User: The target is a bacterial transcriptional regulator, the AbiEi antitoxin of a type IV toxin-antitoxin system.

Target sequence: MSDLKAAIIAQTDIAPSGQVWVPTDFAHLGGRDAVDKALQRLVAAGQLRRIDRGLYDRPKMNSLTKKAAAPDYRAIVDAIARRDQLRLLVDGMTAANDLGLTDAVPAHVTIHTDARRRAIQLDKLTIQFKLTAPSRLYWAGRPAMRIVQALHWLKDTLPADKPRIVKRLTALLDDPVQGDSIRHDLLVGFHTLPAWMQAIVRELPECDPQAGEFEAPGAVSSKRLKHREASA

Starting minibinder: MKELIEEYKKLLAELQAVEDELKEEFKENEEHYKKYGHYPDGEYSYRTEQKIDKMYELLEKMEAIVKEKLKEEQ

Folding the sequences together gives this model.
Amino acid sequence: MSDLKAAIIAQTDIAPSGQVWVPTDFAHLGGRDAVDKALQRLVAAGQLRRIDRGLYDRPKMNSLTKKAAAPDYRAIVDAIARRDQLRLLVDGMTAANDLGLTDAVPAHVTIHTDARRRAIQLDKLTIQFKLTAPSRLYWAGRPAMRIVQALHWLKDTLPADKPRIVKRLTALLDDPVQGDSIRHDLLVGFHTLPAWMQAIVRELPECDPQAGEFEAPGAVSSKRLKHREASA
Amino acid sequence: MKELIEEYKKLLAELQAVEDELKEEFKENEEHYKKYGHYPDGEYSYRTEQKIDKMYELLEKMEAIVKEKLKEEQ
Repeated sequence: MSDLKAAIIAQTDIAPSGQVWVPTDFAHLGGRDAVDKALQRLVAAGQLRRIDRGLYDRPKMNSLTKKAAAPDYRAIVDAIARRDQLRLLVDGMTAANDLGLTDAVPAHVTIHTDARRRAIQLDKLTIQFKLTAPSRLYWAGRPAMRIVQALHWLKDTLPADKPRIVKRLTALLDDPVQGDSIRHDLLVGFHTLPAWMQAIVRELPECDPQAGEFEAPGAVSSKRLKHREASA
Repeated sequence: MKELIEEYKKLLAELQAVEDELKEEFKENEEHYKKYGHYPDGEYSYRTEQKIDKMYELLEKMEAIVKEKLKEEQ
């Protein structure tokens, strides 16, 4: 029991700041009942925080307020998806804010999902869940989820703001770690998008599925009518 | 007091029935998707959305009863 608590803490020490844990993350360290008891004891000792039933983190103290910082909603949502095997689709305002496409800060984070769940409240963070039909959850948890959700929210401002938005999205797609997976996801799911969004996505680099003359990644076909640097 | 409790019980039974129907419809949607590569047509999706709306209507009514109960206890 005491060895198990030390092992759990050691694992949480090497993880990225802000990680949220579920009991099954520690299944290699002990049986489920033993892990659950160890987690309960670590919470009682103040070494972990229980965010909600079966959700734990290591609180980071804010030196100015002397209070534990609220966790990032993304870490909570990722842990719930891992624990419960749910499709979780973030709301458009939160997605747009996450991508730096708006300064608007959502009052609550709304997560569309295929199972009813009560809200999570922790300090100033509120995560609400909204039951949503599977046909509207295609993008849930997918690499392009936030781009699609942000564009839905930005629809009414796009005519005036399109150059800025396209420039920012292009920069996101140029990211060497995530850009290729997002681009591929947009291509695979292109036909699920409404026509107005398809038009926007076609302006992004290598996100036009009708430009099927490419044989290799990164190559621009001589048969393409426009070049990436020439599009506006 | 008893009127509020009986109304709450009635709403809870209706909520359970709607949730059971939604669970079956979600399962049917997924089976359809696995078989055909797309979800059922828009009329089916519209009926499912109406049931989701009904579920939230019932939850709102139940919340109102709880608030009224708390007021009576003050």

Model: All structures and binding outcomes here come from prediction, and none is measured.

User: The first trial is E30Y, in the binder's first helix. Briefly, what is the predicted effect on binding?

Model: It improves it. Glu30 forms a salt bridge with the target's Arg87, whereas Tyr30 packs against Arg87 and Pro134 and hydrogen-bonds to Asp114. An aromatic ring with a polar tip probably suits this mix of charged and nonpolar neighbors better than a charge alone. This variant becomes the reference, the design that subsequent replacements build on and are compared with.

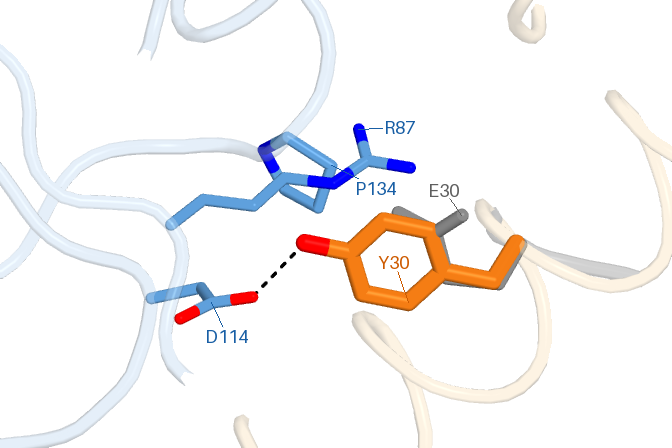
E30Y beside the target's Arg87, Asp114 and Pro134, with the old side chain gray, the new one orange and target residues blue. In every panel, a dashed line is a polar contact in that particular model; only those that persist from model to model count as bonds in the text.

User: Is F26D+I52R, one replacement in each helix, a predicted improvement over the reference?

Model: No, it's a large step backward. The binder's Phe26 lies against the target's Asp114, Leu131, Ala133 and Pro134, and Ile52 against Leu131 and Thr132. With both replaced, no reliable pose emerges. Charges probably suit this largely nonpolar patch poorly, though the two effects can't be separated.

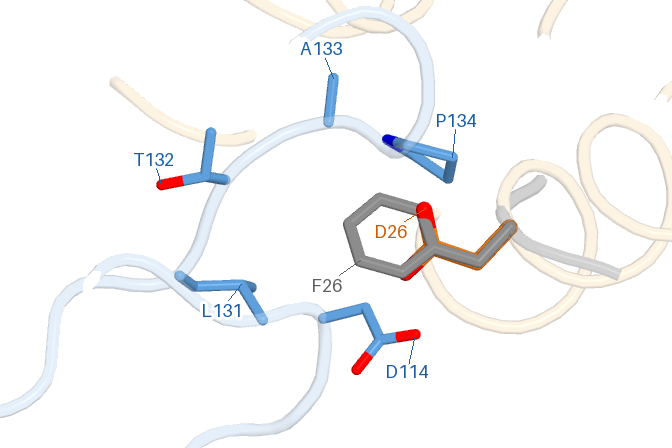
F26D with the target's Asp114 and Leu131 through Pro134.

User: Does D41E, in the binder's loop, weaken or strengthen the modelled association?

Model: It weakens it greatly, leaving the binder's placement uncertain. Asp41 has no steady contact with the target, and glutamate keeps its charge, so the contacts don't explain this.

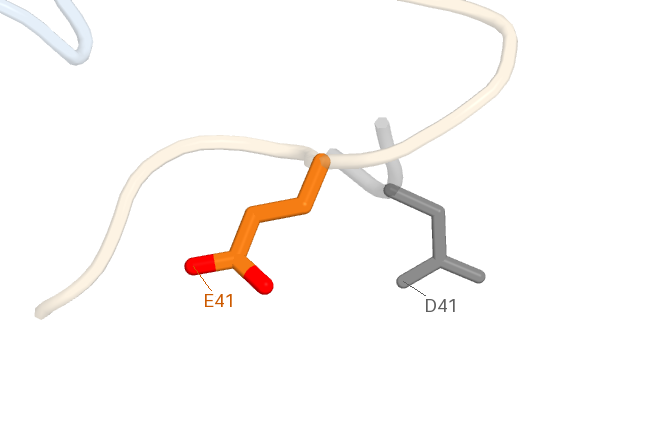
D41E, with no target residue near enough to show.

User: Is Y30L+K35R+E49A+L59V, spread over both helices, expected to be a poorer binder than the reference?

Model: Yes, a poorer binder, and it sits differently. Tyr30's contacts with the target's Arg87, Asp114 and Pro134 give way to Leu30 brushing Gln85. Glu49's salt bridge to Arg136 goes, with Ala49 just grazing Ala115. Leu59 rests on Arg116, but Val59 only skims Arg32 and Asp36. Neither Lys35 nor Arg35 makes steady contact. Losing several anchors together may be what moves the binder.

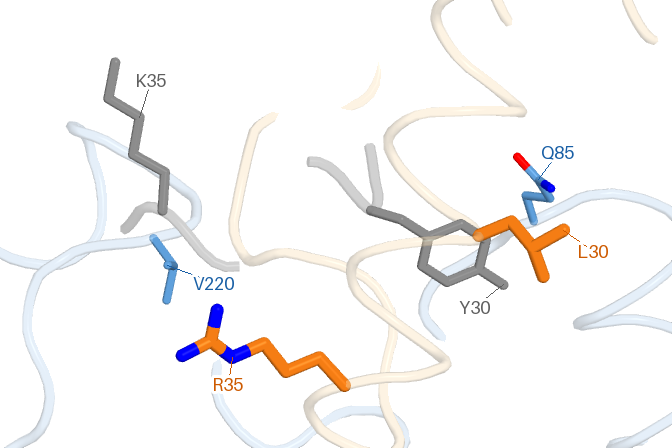
Y30L+K35R with the target's Gln85 and Val220.

User: Next is Q16D+M55F+Y56S+K69I, the first in helix one and the rest in helix two. What happens to predicted binding?

Model: It improves greatly, and this becomes the reference. Gln16 has no steady contact, but Asp16 forms a salt bridge with the target's Arg116, against which the binder's Glu19 now also packs. Phe55, like Met55, lies on Arg116 and Leu131. Ser56 gives up Tyr56's packing on Lys130 and Leu131 and its hydrogen bond to the Leu131 backbone. Position 69 makes no steady contact either way. Ile52 also loses Leu131 and Thr132, and Leu59 loses Arg116. Surrounding Arg116 with acids and a ring plausibly outweighs these losses, but no single replacement can be credited.

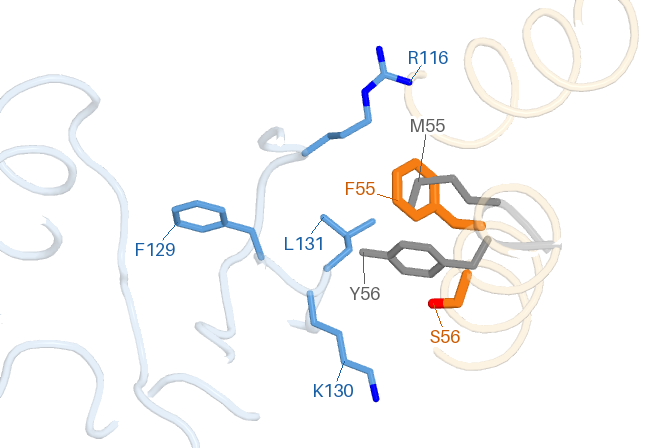
M55F+Y56S with the target's Arg116, Phe129, Lys130 and Leu131.

User: Does E19F+F26Y, both in the first helix, improve on the reference in the prediction?

Model: No, it falls far behind, with no dependable pose. Phenylalanine cannot form Glu19's salt bridge to the target's Arg116. Tyrosine adds a hydroxyl to Phe26, which nestles against Asp114 and the stretch from Leu131 to Pro134. Either could be responsible.

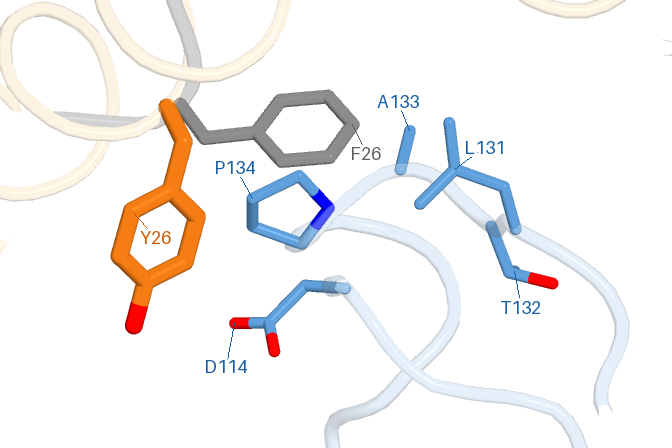
F26Y with the target's Asp114 and Leu131 through Pro134.

User: Is F26N+E49S, one in each helix, predicted to weaken or strengthen the association?

Model: It weakens it sharply, and the binder finds no clear position. Asn26 is smaller and more polar than the ring covering the target's Leu131 to Pro134, and Ser49 lacks the charge that pairs Glu49 with Arg136. Both losses may matter.

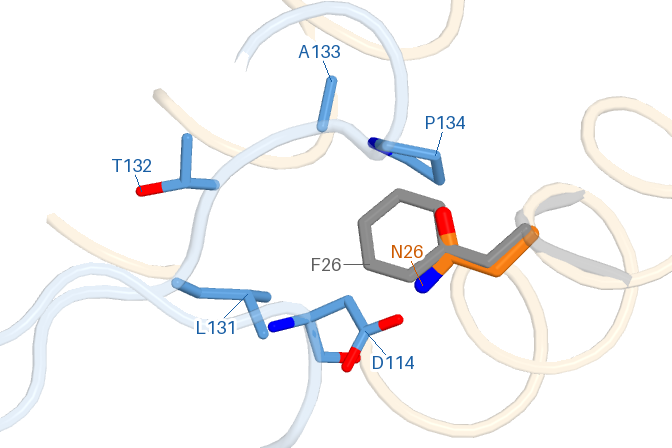
F26N with the target's Asp114 and Leu131 through Pro134.

User: Is F26Y alone a poorer binder in the model?

Model: Yes, far poorer. One added hydroxyl is enough to leave the pose unresolved. Phe26's site among the target's Asp114 and Leu131 to Pro134 may have no room for it, or may bury it without a hydrogen-bond partner. This replacement could by itself account for the E19F+F26Y result.

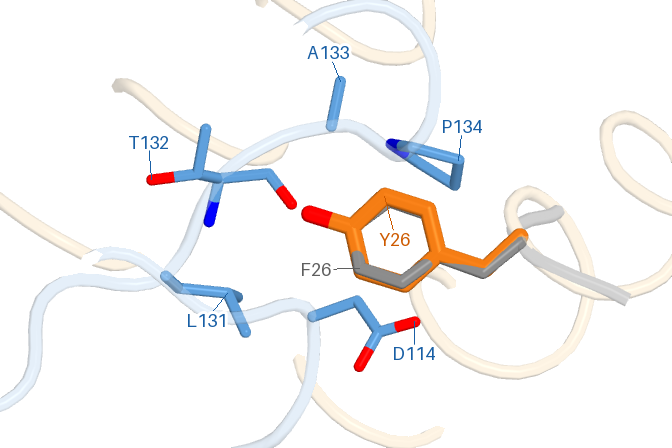
F26Y, as a lone replacement, with the target's Asp114 and Leu131 through Pro134.

User: In short, how does F26Y+F55N affect predicted binding?

Model: It impairs it severely, with no trustworthy pose. Asn55 removes the second helix's ring from the target's Arg116 and Leu131. Since F26Y is already so damaging, this says little about position 55.

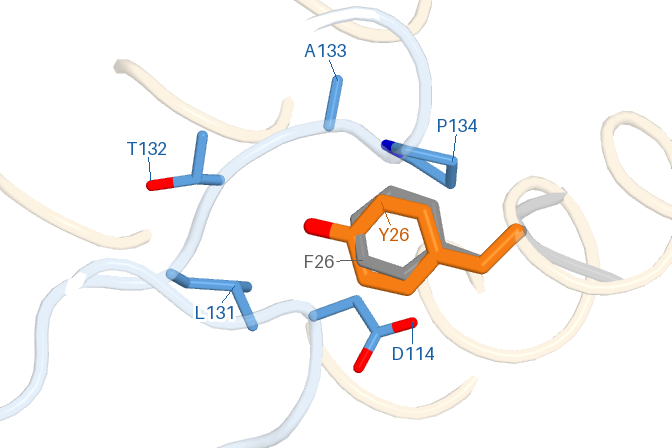
F26Y with the target's Asp114 and Leu131 through Pro134.

User: Is L22R+F26L+N29K+E49Q, three of them in the first helix, a predicted improvement?

Model: No, it's a major setback, and the binder's position is unclear. In the reference, Leu22 grazes the target's Leu131, Asn29 rests on Pro134 and Glu49 pairs with Arg136. The variant puts positive charges by the first two, neutralizes that acid and swaps Phe26's broad ring for a smaller side chain. Any of these could contribute.

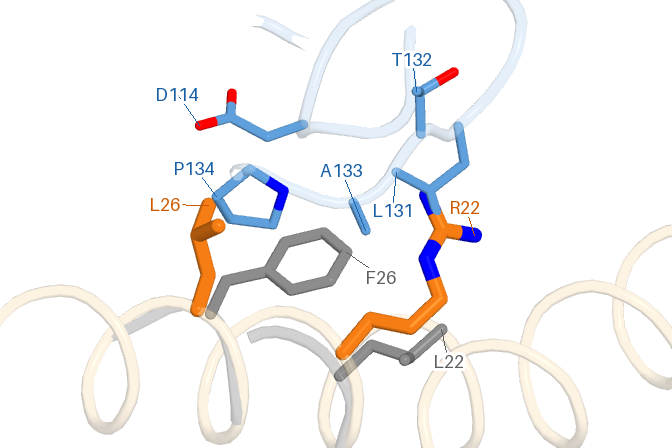
F26L+L22R with the target's Asp114 and Leu131 through Pro134.

User: Does E49A+F55E, both in the second helix, weaken or strengthen the computed association?

Model: It weakens it greatly, with no convincing pose. Ala49 cannot form the salt bridge to the target's Arg136. Glu55 might in principle pair with Arg116, but is probably a poor substitute for Phe55's packing on Leu131.

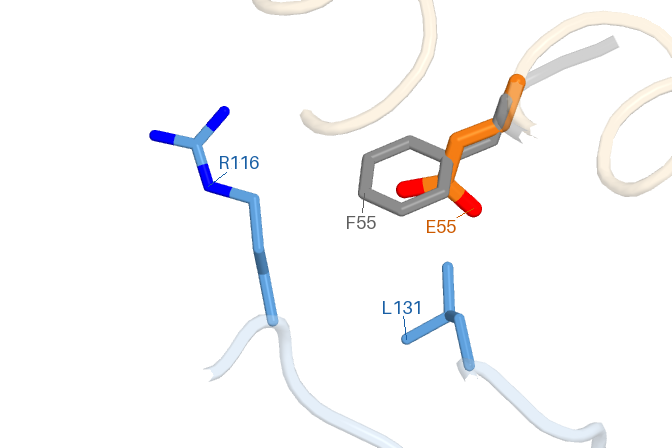
F55E with the target's Arg116 and Leu131.

User: Is E49N+F55Q expected to bind more poorly than the reference?

Model: Yes, much more poorly, again without a settled pose. Neutral amides supply neither the charge facing the target's Arg136 nor the ring against Arg116 and Leu131. Which loss matters more remains open.

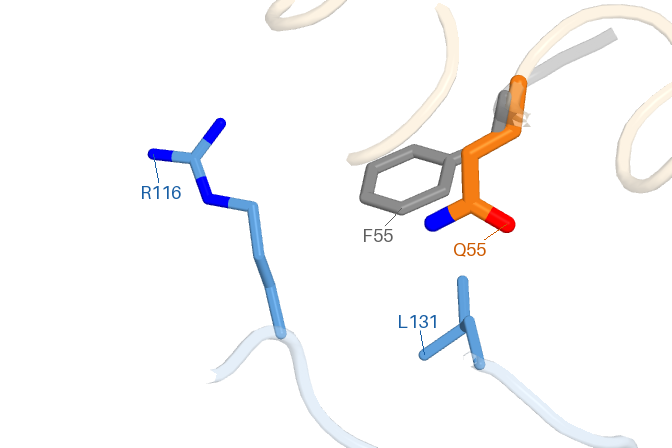
F55Q with the target's Arg116 and Leu131.

User: Briefly, what is predicted for Y39W+E49A, in the loop and second helix?

Model: Binding is badly impaired, and the pose shifts. Trp39 keeps Tyr39's packing on the target's Pro134 and Ser135 but loses its hydrogen bond to Arg87. Ala49 has no steady contact in place of the Arg136 salt bridge, and the binder's Asn29 comes off Pro134. Packing alone seems unable to make up for the two polar links.

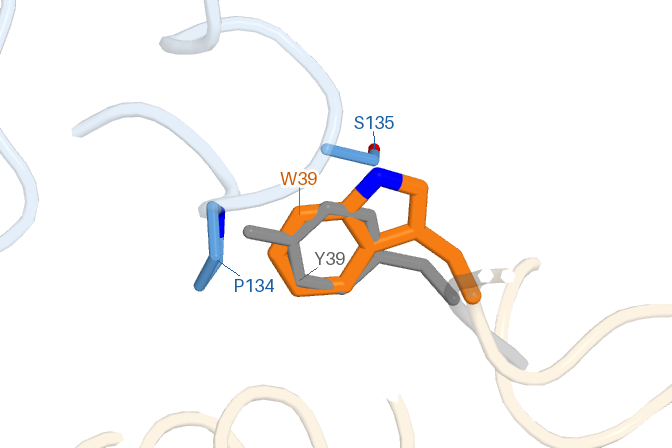
Y39W with the target's Pro134 and Ser135.

User: Does the model rate F55W an improvement over the reference?

Model: No, it's a long step backward, with no reliable placement. Methionine and phenylalanine both fit against the target's Arg116 and Leu131, so tryptophan's double ring may simply be too bulky.

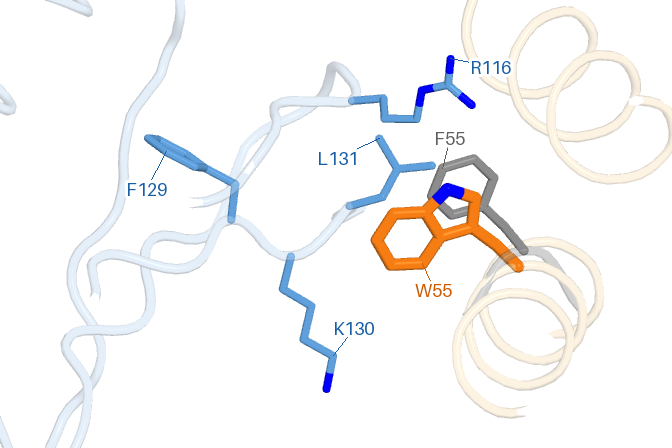
F55W with the target's Arg116, Phe129, Lys130 and Leu131.

User: Would L15Y, in the first helix, weaken or strengthen the predicted association?

Model: It weakens it drastically, leaving the pose in doubt. Leu15 only brushes the target's Arg116, so little direct contact is at stake. A larger ring might crowd the arginine or disturb the binder's own packing, but that is conjecture.

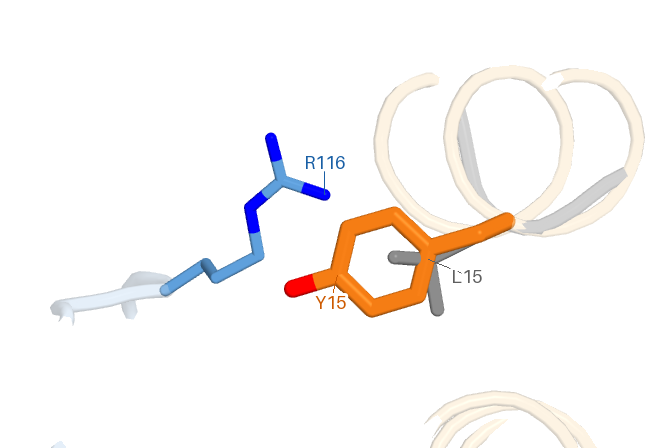
L15Y with the target's Arg116.

User: Is N29M+L58I, one in each helix, predicted to be a poorer binder?

Model: No, it is a better binder, and it becomes the reference. Met29 packs on the target's Pro134 as Asn29 does, and neither Leu58 nor Ile58 makes steady contact. Nonpolar methionine may suit the proline ring better, but the contacts don't reveal which replacement helps.

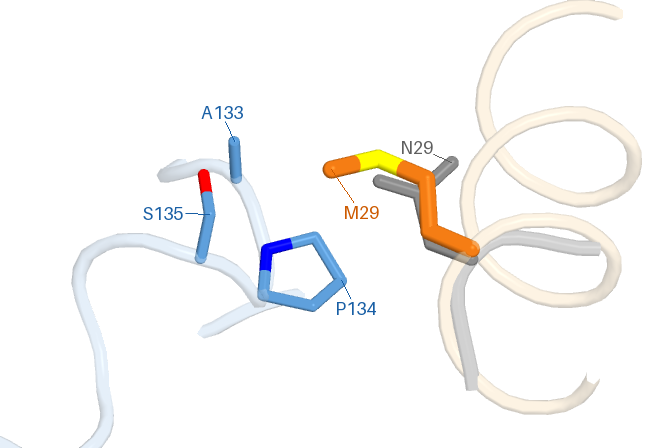
N29M with the target's Ala133, Pro134 and Ser135.

User: Which design is best overall, and what does this target want?

Model: That last variant, which carries Q16D+N29M+E30Y+M55F+Y56S+L58I+K69I. It is predicted to bind far better than the start, with a confidently modelled interface.

Final sequence: MKELIEEYKKLLAELDAVEDELKEEFKEMYEHYKKYGHYPDGEYSYRTEQKIDKFSEILEKMEAIVKEILKEEQ

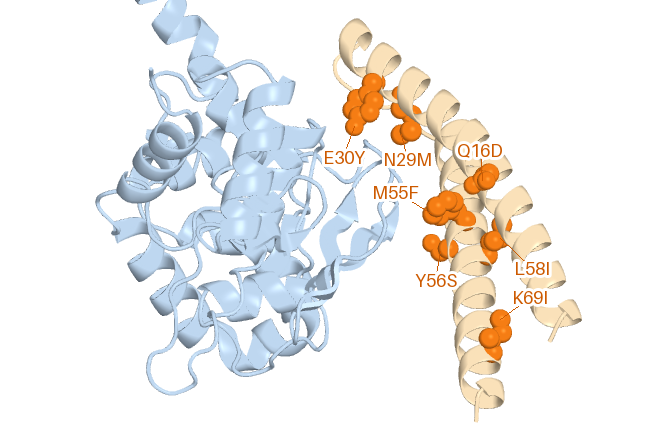
The final complex, with the target pale blue, the binder pale orange and side chains that differ from the start as orange spheres.

The predictions favor close-fitting nonpolar side chains over the target's Leu131 to Pro134. The binder's Phe26 spans this stretch, with Met29 on Pro134, Ile52 on Ala133 and Phe55 on Leu131 and Arg116.

Around that patch, they favor partners for the target's arginines. The acids Asp16 and Glu19 pair with Arg116, with Leu15 packed alongside. Tyr30 and Tyr39 hydrogen-bond to Arg87 while packing on Pro134, and Tyr30 also bonds to Asp114. Glu49 pairs with Arg136, and every variant lacking it fares worse, though it is never replaced alone.

The clearest things to avoid are tyrosine at binder position 15 or 26, tryptophan at 55 and glutamate at 41, each very costly by itself in the predictions. Small polar or charged residues at 26 and 55 also look unfavorable, though that evidence comes only from combined replacements.